A binder at this site has to cover exposed methionine, isoleucine and valine side chains on a largely helical surface while satisfying the histidine, serine and backbone groups among them. The target is a bacterial HPr family phosphocarrier protein, and the binder is an antibody Fv. All structures and binding effects described here are computed, and nothing has been measured.

Target sequence: MAEPTVGPGGGGGSAEVAERDVEVVNAEGMHARPSHLFVVTANRFGCEVELGLGDRKVNGKSIMMIMTLAAECGSRLRIRAKGPGASEAVESLVKLVSSGFKA

Starting design: VH: EVQLVESGGGLVQPGGSLRLSCAASGFTLSNYVIHWVRQAPGKGLEWVAYIIVLFGYTDYADSVKGRFTISADTSKNTAYLQMNSLRAEDTAVYYCSRTPFSDSAFFAADYWGQGTLVTVSS VL: DIQMTQSPSSLSASVGDRVTITCRASQAIPSYVAWYQQKPGKAPKLLIYAASSLQSGVPSRFSGSGSGTDFTLTISSLQPEDFATYYCQSEILGSTFGQGTKVEIK

Predicted starting complex, target first:
Amino acid sequence: MAEPTVGPGGGGGSAEVAERDVEVVNAEGMHARPSHLFVVTANRFGCEVELGLGDRKVNGKSIMMIMTLAAECGSRLRIRAKGPGASEAVESLVKLVSSGFKA
Amino acid sequence: EVQLVESGGGLVQPGGSLRLSCAASGFTLSNYVIHWVRQAPGKGLEWVAYIIVLFGYTDYADSVKGRFTISADTSKNTAYLQMNSLRAEDTAVYYCSRTPFSDSAFFAADYWGQGTLVTVSS
Amino acid sequence: DIQMTQSPSSLSASVGDRVTITCRASQAIPSYVAWYQQKPGKAPKLLIYAASSLQSGVPSRFSGSGSGTDFTLTISSLQPEDFATYYCQSEILGSTFGQGTKVEIK
């Protein structure tokens, strides 16, 4: 069996990080219902989730913070996750956003 | 004690208007989503509208868009449903309910009013 | 919009029976589904939230389960006071209710 590698970025690392950009494609943008769907999807995962719009960054598990972004159709969002399941979280959230919040 | 009390129901002719009130006590309206849900005689529950009180965001069922307006007055701790261009199919008991507006995102209606009857009839 | 379809529309059962009601979403949804009980002339009462969480004060004979498109409310041993109509609803804002399931005593 292979011996574990210890250190930052090694096979035994404790933190997973993932990040992707995605465009908001639904006409209404990220208001009440899309923000709710985003949060409930993010809550499936134990990792931290951050949602960015330009220079602004908000907690991706906070419906109040996401609604304050007021991201419109055509906005380019940055979704970043850190911790357990980060890659799966980002993939799920990108799919949700790129589908126009058709869960 | 949490309470929601609906009022303003009654008999109205088609094309008429009516305003329903949902008076809240035991909690601060601004921390909640307030819903109107109606039930026609012998039928199931139908979501009508909601307002996220803190943000003033509203949405409506397609069957009432353009005719109904939900609003809230936080100084009176009361939500309203303004109903215009009423039709026979709007006849129902109208309930208001609340869901917590929280980062937990569990939006189940934990408290409901007793309902107020709206009858739209010639 | 996501449609919730309940089955059966009605059922008859005896006290002590296990009762199962299903709710199907028109497309996969997060497991944020509520179940309500309504007795004639009364407002609905919340039983289950988040698909499987029991609301405070609700008897433990009620349980919820499911994910994706299929959600279930179970009454493990039907009691006389459980004679009512049951509704499911997605907790996503703006969702309407299932059409209801009337539970009658046989």

Numbering is sequential along each chain rather than by an antibody scheme, and binder residues are labelled heavy or light. Initially, heavy Phe55, Tyr57 and Phe101 cover the patch around target Met64 and Met67, while heavy Ala105 and Phe107 and light Ile92 and Leu93 surround target His36. Each step mutates the template, the best design so far, and only improvements are carried forward.

## Step 1: heavy 53 and 99

With heavy Val53Leu and Thr99Ser, computed binding goes up, and both enter the template. Neither position has a steady target contact before or after, and heavy Ile52 loses its packing against target Ala32. The contacts do not explain the gain, and neither mutation can be credited alone.

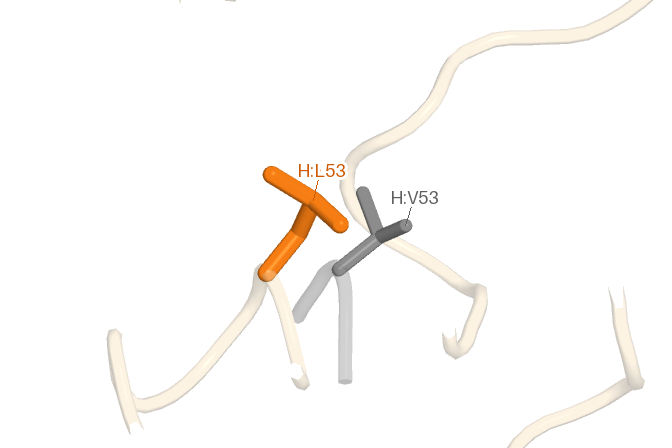
Heavy Val53Leu, with the old side chain gray and the new one orange; target residues, blue in close-ups, are too distant to appear here. In every panel, a dashed line is a polar contact in that particular model; the description keeps to bonds found in a majority of the models.

## Step 2: heavy 105

Heavy Ala105Gly is predicted to be strongly deleterious. The alanine, in CDR-H3, hydrogen-bonds through its backbone to target His36, whereas the variant cannot be placed reliably on the target. Glycine has the same backbone groups, so the cost may come from a more flexible loop.

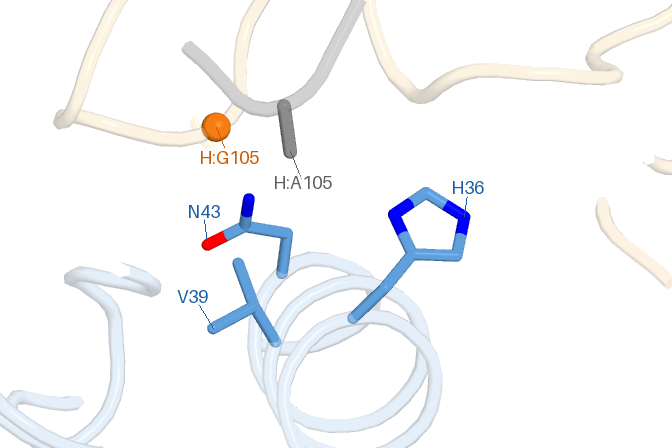
Heavy Ala105Gly beside target His36, Val39 and Asn43.

## Step 3: light 91 and 93

Light Glu91Asp and Leu93Val send computed binding sharply down. In CDR-L3, the glutamate only grazes target His36, while the leucine rests against target Ala32 and His36 and makes backbone hydrogen bonds to target Arg33 and His36. Shortening both leaves no convincing complex. The leucine's contacts make it the likelier cause, though the pair does not establish this.

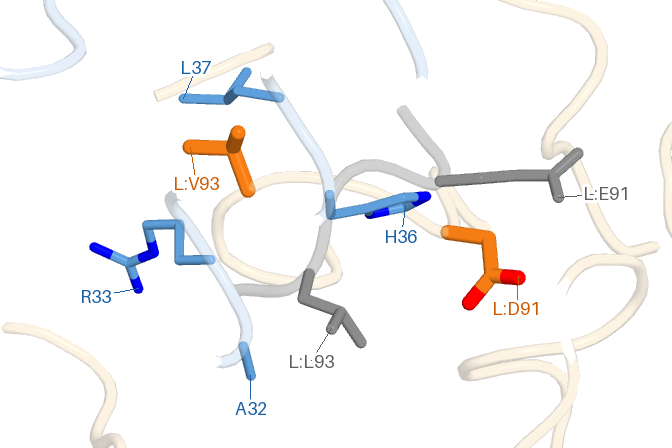
Light Leu93Val and Glu91Asp near target Ala32, Arg33, His36 and Leu37.

## Step 4: heavy 54 and 107

Combining heavy Leu54Ile with Phe107Leu is predicted to be highly deleterious. In the template, heavy Leu54 touches target Met64, and heavy Phe107 lies against target His36 and Ile63. The variant has no dependable binding mode. Both replacements remain hydrophobic, which suggests that shape matters at one or both positions.

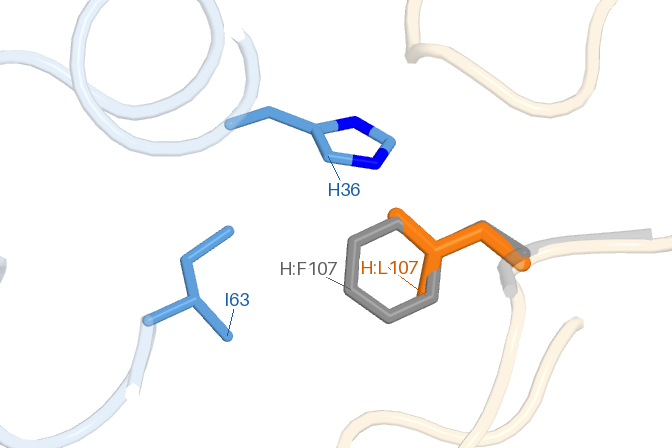
Heavy Phe107Leu overlaid on the template's pose, with target His36 and Ile63.

## Step 5: heavy 57 and light 95

After heavy Tyr57Phe and light Ser95Lys, computed binding goes down steeply. The CDR-H2 tyrosine covers target His31, Ala32 and Met67, and the serine just reaches target Arg33. The new contacts are too uncertain to read. Losing the tyrosine hydroxyl or bringing a positive charge near the arginine could each be responsible.

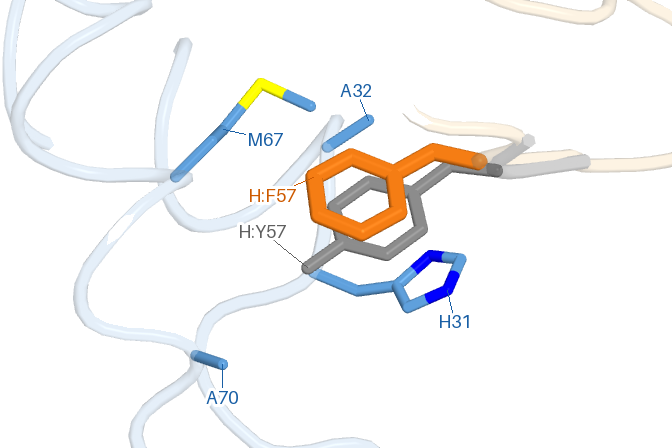
Heavy Tyr57Phe on the template's pose, near target His31, Ala32, Met67 and Ala70.

## Step 6: light 29 and 93

Light Ile29Thr with Leu93Trp is predicted to be deleterious. Light position 29 has no lasting target contact in either form. The tryptophan retains the leucine's packing and its backbone bond to target His36, and also reaches target Ile63, but the bond to target Arg33 disappears. The larger ring may displace the loop, although an indirect effect of the threonine is also possible.

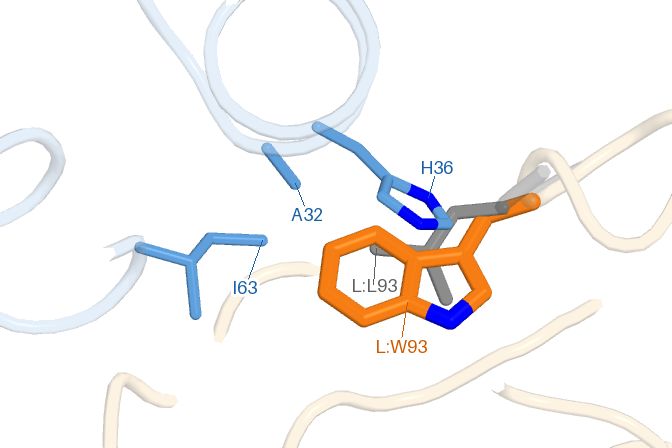
Light Leu93Trp with target Ala32, His36 and Ile63.

## Step 7: heavy 107

Heavy Phe107Ile alone takes computed binding far down. Packing against target His36 and Ile63 gives way to a complex with no trustworthy arrangement. A flat aromatic ring can lie against both a histidine and an aliphatic side chain, and the shorter, branched isoleucine probably cannot fill that space.

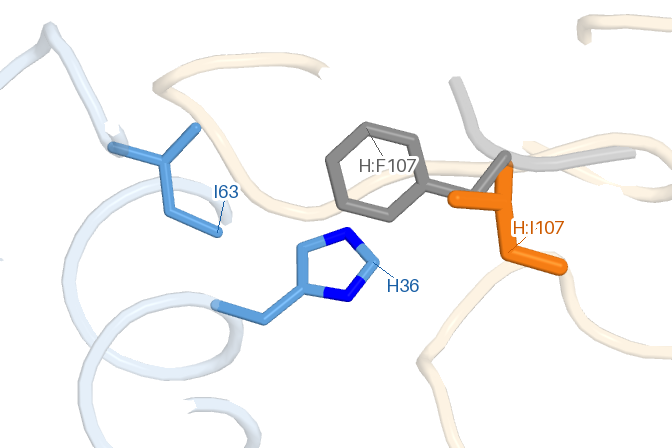
Heavy Phe107Ile superimposed on the template's pose, beside target His36 and Ile63.

## Step 8: light 93

Light Leu93Ile is predicted to be severely deleterious. No reliable interface replaces the leucine's contacts with target Ala32, Arg33 and His36. Isoleucine is the same size but branches next to the backbone, where it may disturb the hydrogen-bond geometry. The valine of step 3 shares this branching.

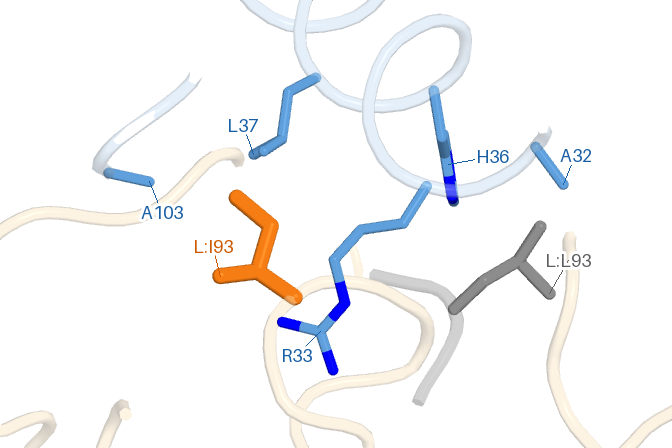
Light Leu93Ile on the template's pose, with target Ala32, Arg33, His36 and Leu37.

## Step 9: heavy 53 and 101

When heavy Leu53Pro accompanies Phe101Leu, computed binding goes down sharply. Heavy Leu53 makes no steady target contact, whereas heavy Phe101 spans target Ile63, Met64 and Met67. The variant's placement is unresolved. Proline could distort CDR-H2, or the smaller side chain could alter CDR-H3 packing, and this step cannot separate the two.

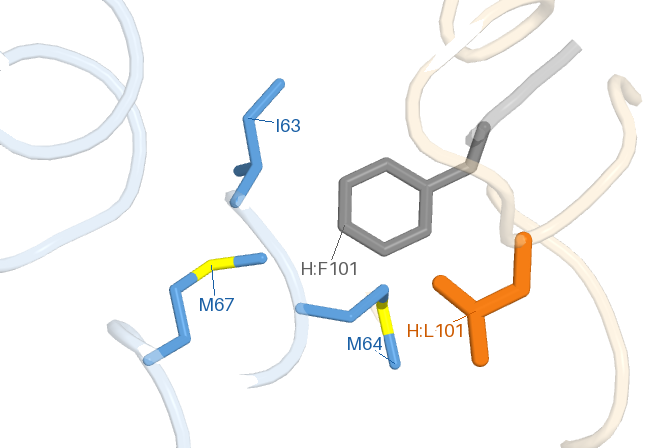
Heavy Phe101Leu near target Ile63, Met64 and Met67.

## Step 10: heavy 107

For heavy Phe107Glu, the predicted effect is strongly deleterious. The ring against target His36 and Ile63 is gone, and no credible complex emerges. Burying a carboxylate beside isoleucine probably costs more in lost hydration than the histidine can repay.

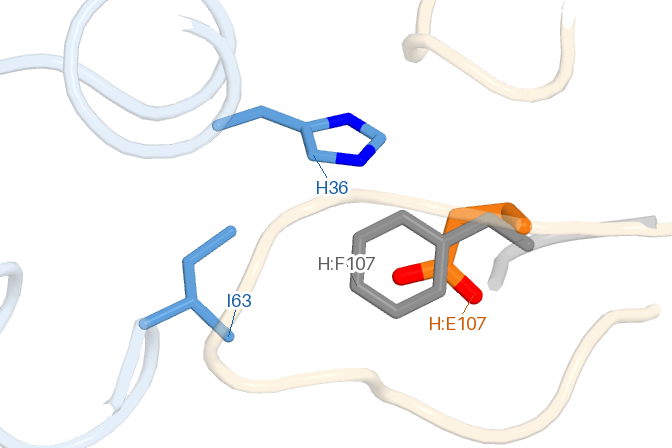
Heavy Phe107Glu overlaid on the template's pose, next to target His36 and Ile63.

## Step 11: heavy 57

With heavy Tyr57Ser, computed binding goes down by a wide margin. The tyrosine bridges target His31, Ala32 and Met67, while the serine variant has no well-defined orientation. Serine keeps a hydroxyl but lacks the ring, so the reach and surface of tyrosine appear to matter.

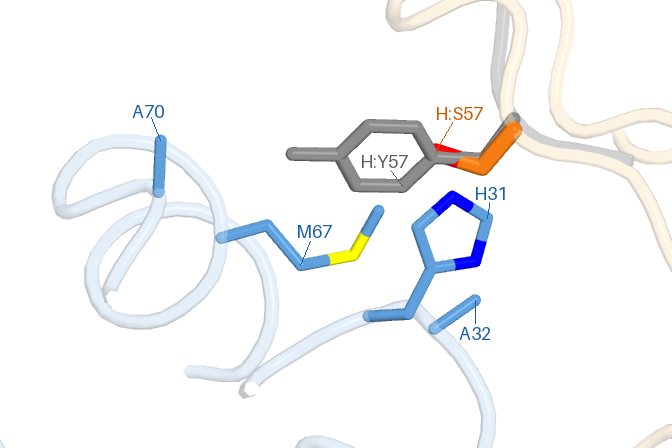
Heavy Tyr57Ser on the template's pose, with target His31, Ala32, Met67 and Ala70.

## Step 12: heavy 107 and light 93

Heavy Phe107Ser and light Leu93Thr together are predicted to be highly deleterious. Both original residues press against target His36. Neither replacement holds a steady contact, and the antibody adopts a different pose. Small polar side chains presumably offer too little surface to enclose the histidine.

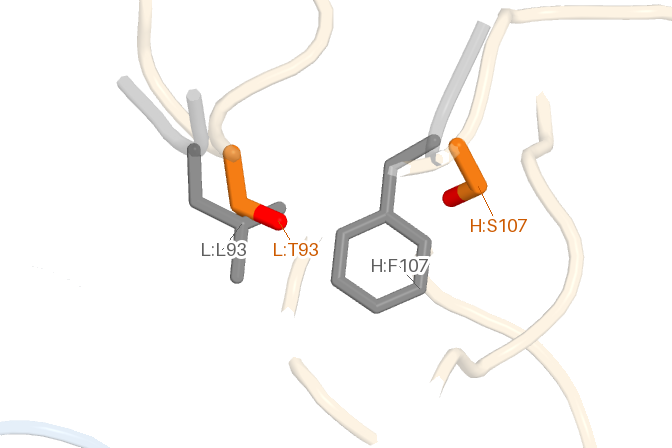
Light Leu93Thr and heavy Phe107Ser, with the old binder laid onto the new pose and no target residue near enough to draw.

## Step 13: heavy 101

Heavy Phe101Leu on its own is predicted to be beneficial and joins the template. The leucine keeps contact with target Met64 but gives up target Ile63 and Met67. Heavy Tyr57 gains a hydrogen bond to the backbone of target Met67, while heavy Leu54 loses its packing against target Met64. The smaller side chain may let CDR-H2 settle differently, trading packing for a polar contact. This result also points to the proline as the likely problem in step 9.

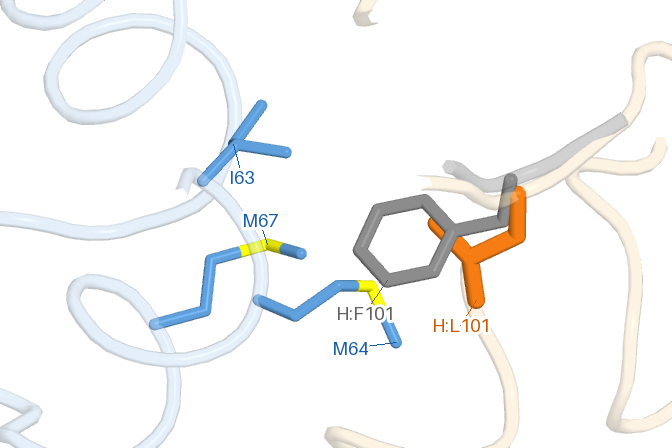
Heavy Phe101Leu beside target Ile63, Met64 and Met67.

## Step 14: heavy 105

Repeated on the new template, heavy Ala105Gly drives computed binding far down. The alanine's backbone still bonds to target His36, and the glycine variant again lacks a reliable placement. The preference for alanine thus holds with either residue tried at heavy 101.

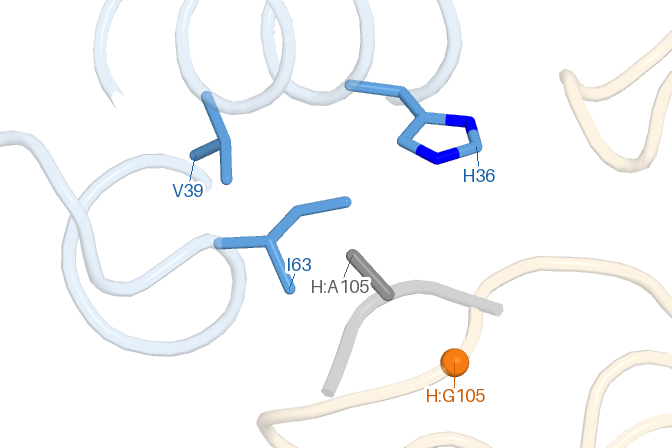
Heavy Ala105Gly overlaid on the template's pose, with target His36, Val39 and Ile63.

## Step 15: heavy 105 and light 31

Pairing heavy Ala105Gly with light Ser31Asn is predicted to be deleterious, though less so than the glycine alone. Here the glycine keeps the backbone bond to target His36, so that bond does not strictly require alanine. Light position 31 has no steady target contact before or after, leaving the milder loss unexplained.

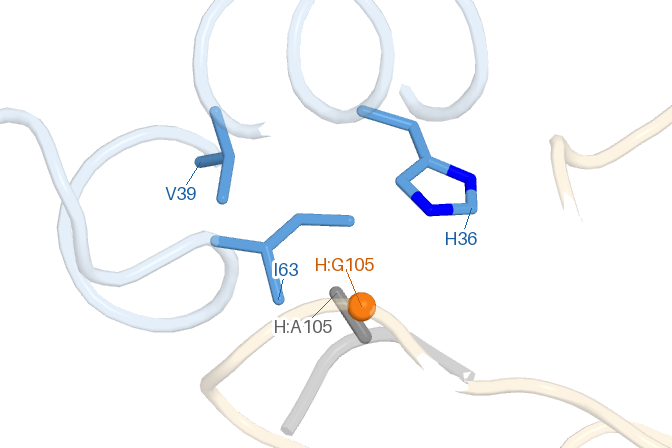
Heavy Ala105Gly near target His36, Val39 and Ile63.

## Step 16: heavy 54

Heavy Leu54Gly brings computed binding steeply down. The leucine now only brushes target Met64, yet without it no dependable complex is modelled. So slight a contact hardly accounts for the loss, and the residue may instead support the shape of CDR-H2.

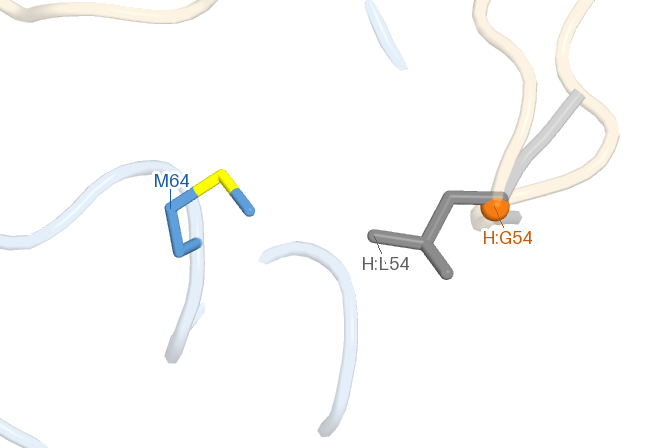
Heavy Leu54Gly on the template's pose, beside target Met64.

## Step 17: light 30 and 91

With light Pro30Leu and Glu91Thr, computed binding goes down. The proline skims target Val40 and Arg44, whereas the leucine packs against target Val40 and Asn43. The threonine loses the glutamate's faint contact with target His36.

The pose shifts, bringing heavy Phe106 onto target His36, Ile63 and Met64. Hydrogen bonds from heavy Ala105 to target His36 and from light Gln27 to target Ala103 are lost, as is the contact of heavy Phe107 with target Ile63. The added packing apparently fails to compensate.

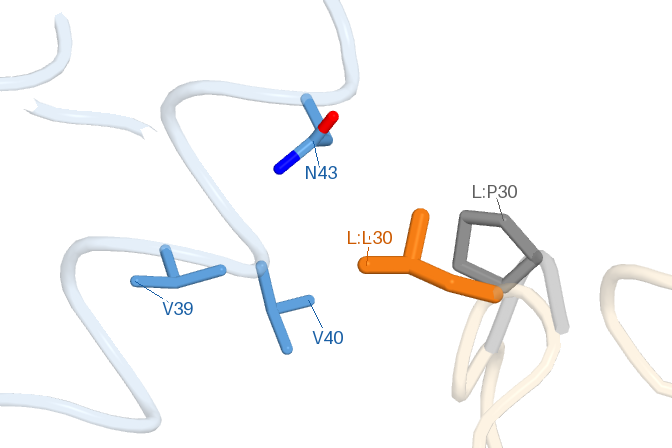
Light Pro30Leu with target Val39, Val40 and Asn43, the old binder laid onto the new pose.

## The final design and the target's preferences

The best design is that of step 13, carrying heavy Val53Leu, Thr99Ser and Phe101Leu. Its computed binding is far better than the starting design's, and its interface is predicted with moderate confidence.

Final design: VH: EVQLVESGGGLVQPGGSLRLSCAASGFTLSNYVIHWVRQAPGKGLEWVAYIILLFGYTDYADSVKGRFTISADTSKNTAYLQMNSLRAEDTAVYYCSRSPLSDSAFFAADYWGQGTLVTVSS VL: DIQMTQSPSSLSASVGDRVTITCRASQAIPSYVAWYQQKPGKAPKLLIYAASSLQSGVPSRFSGSGSGTDFTLTISSLQPEDFATYYCQSEILGSTFGQGTKVEIK

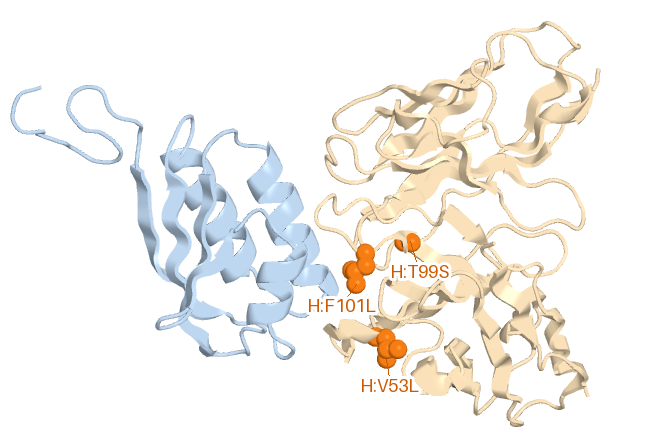
The final complex, with the target pale blue, the binder pale orange and side chains that differ from the start as orange spheres.

The predictions favor enclosing target His36 with an aromatic ring at heavy 107, leucine at light 93 and alanine at heavy 105, the latter two supplying backbone hydrogen bonds. Around target Met64 and Met67, they favor tyrosine at heavy 57 and leucine over phenylalanine at heavy 101. Other modelled contacts are untested by mutation: heavy Phe55 covers both methionines, heavy Asp103 bonds to target Ser62 and the backbone of target Ile63 and Met64, and light Tyr32 and Ile92 cover target Val40.

The predictions disfavor aliphatic or polar replacements at heavy 107, branching next to the backbone at light 93, serine at heavy 57, glycine at heavy 54 or 105, and probably proline at heavy 53. They also favor preserving the backbone hydrogen bonds around target His36 over adding hydrophobic contact at their expense.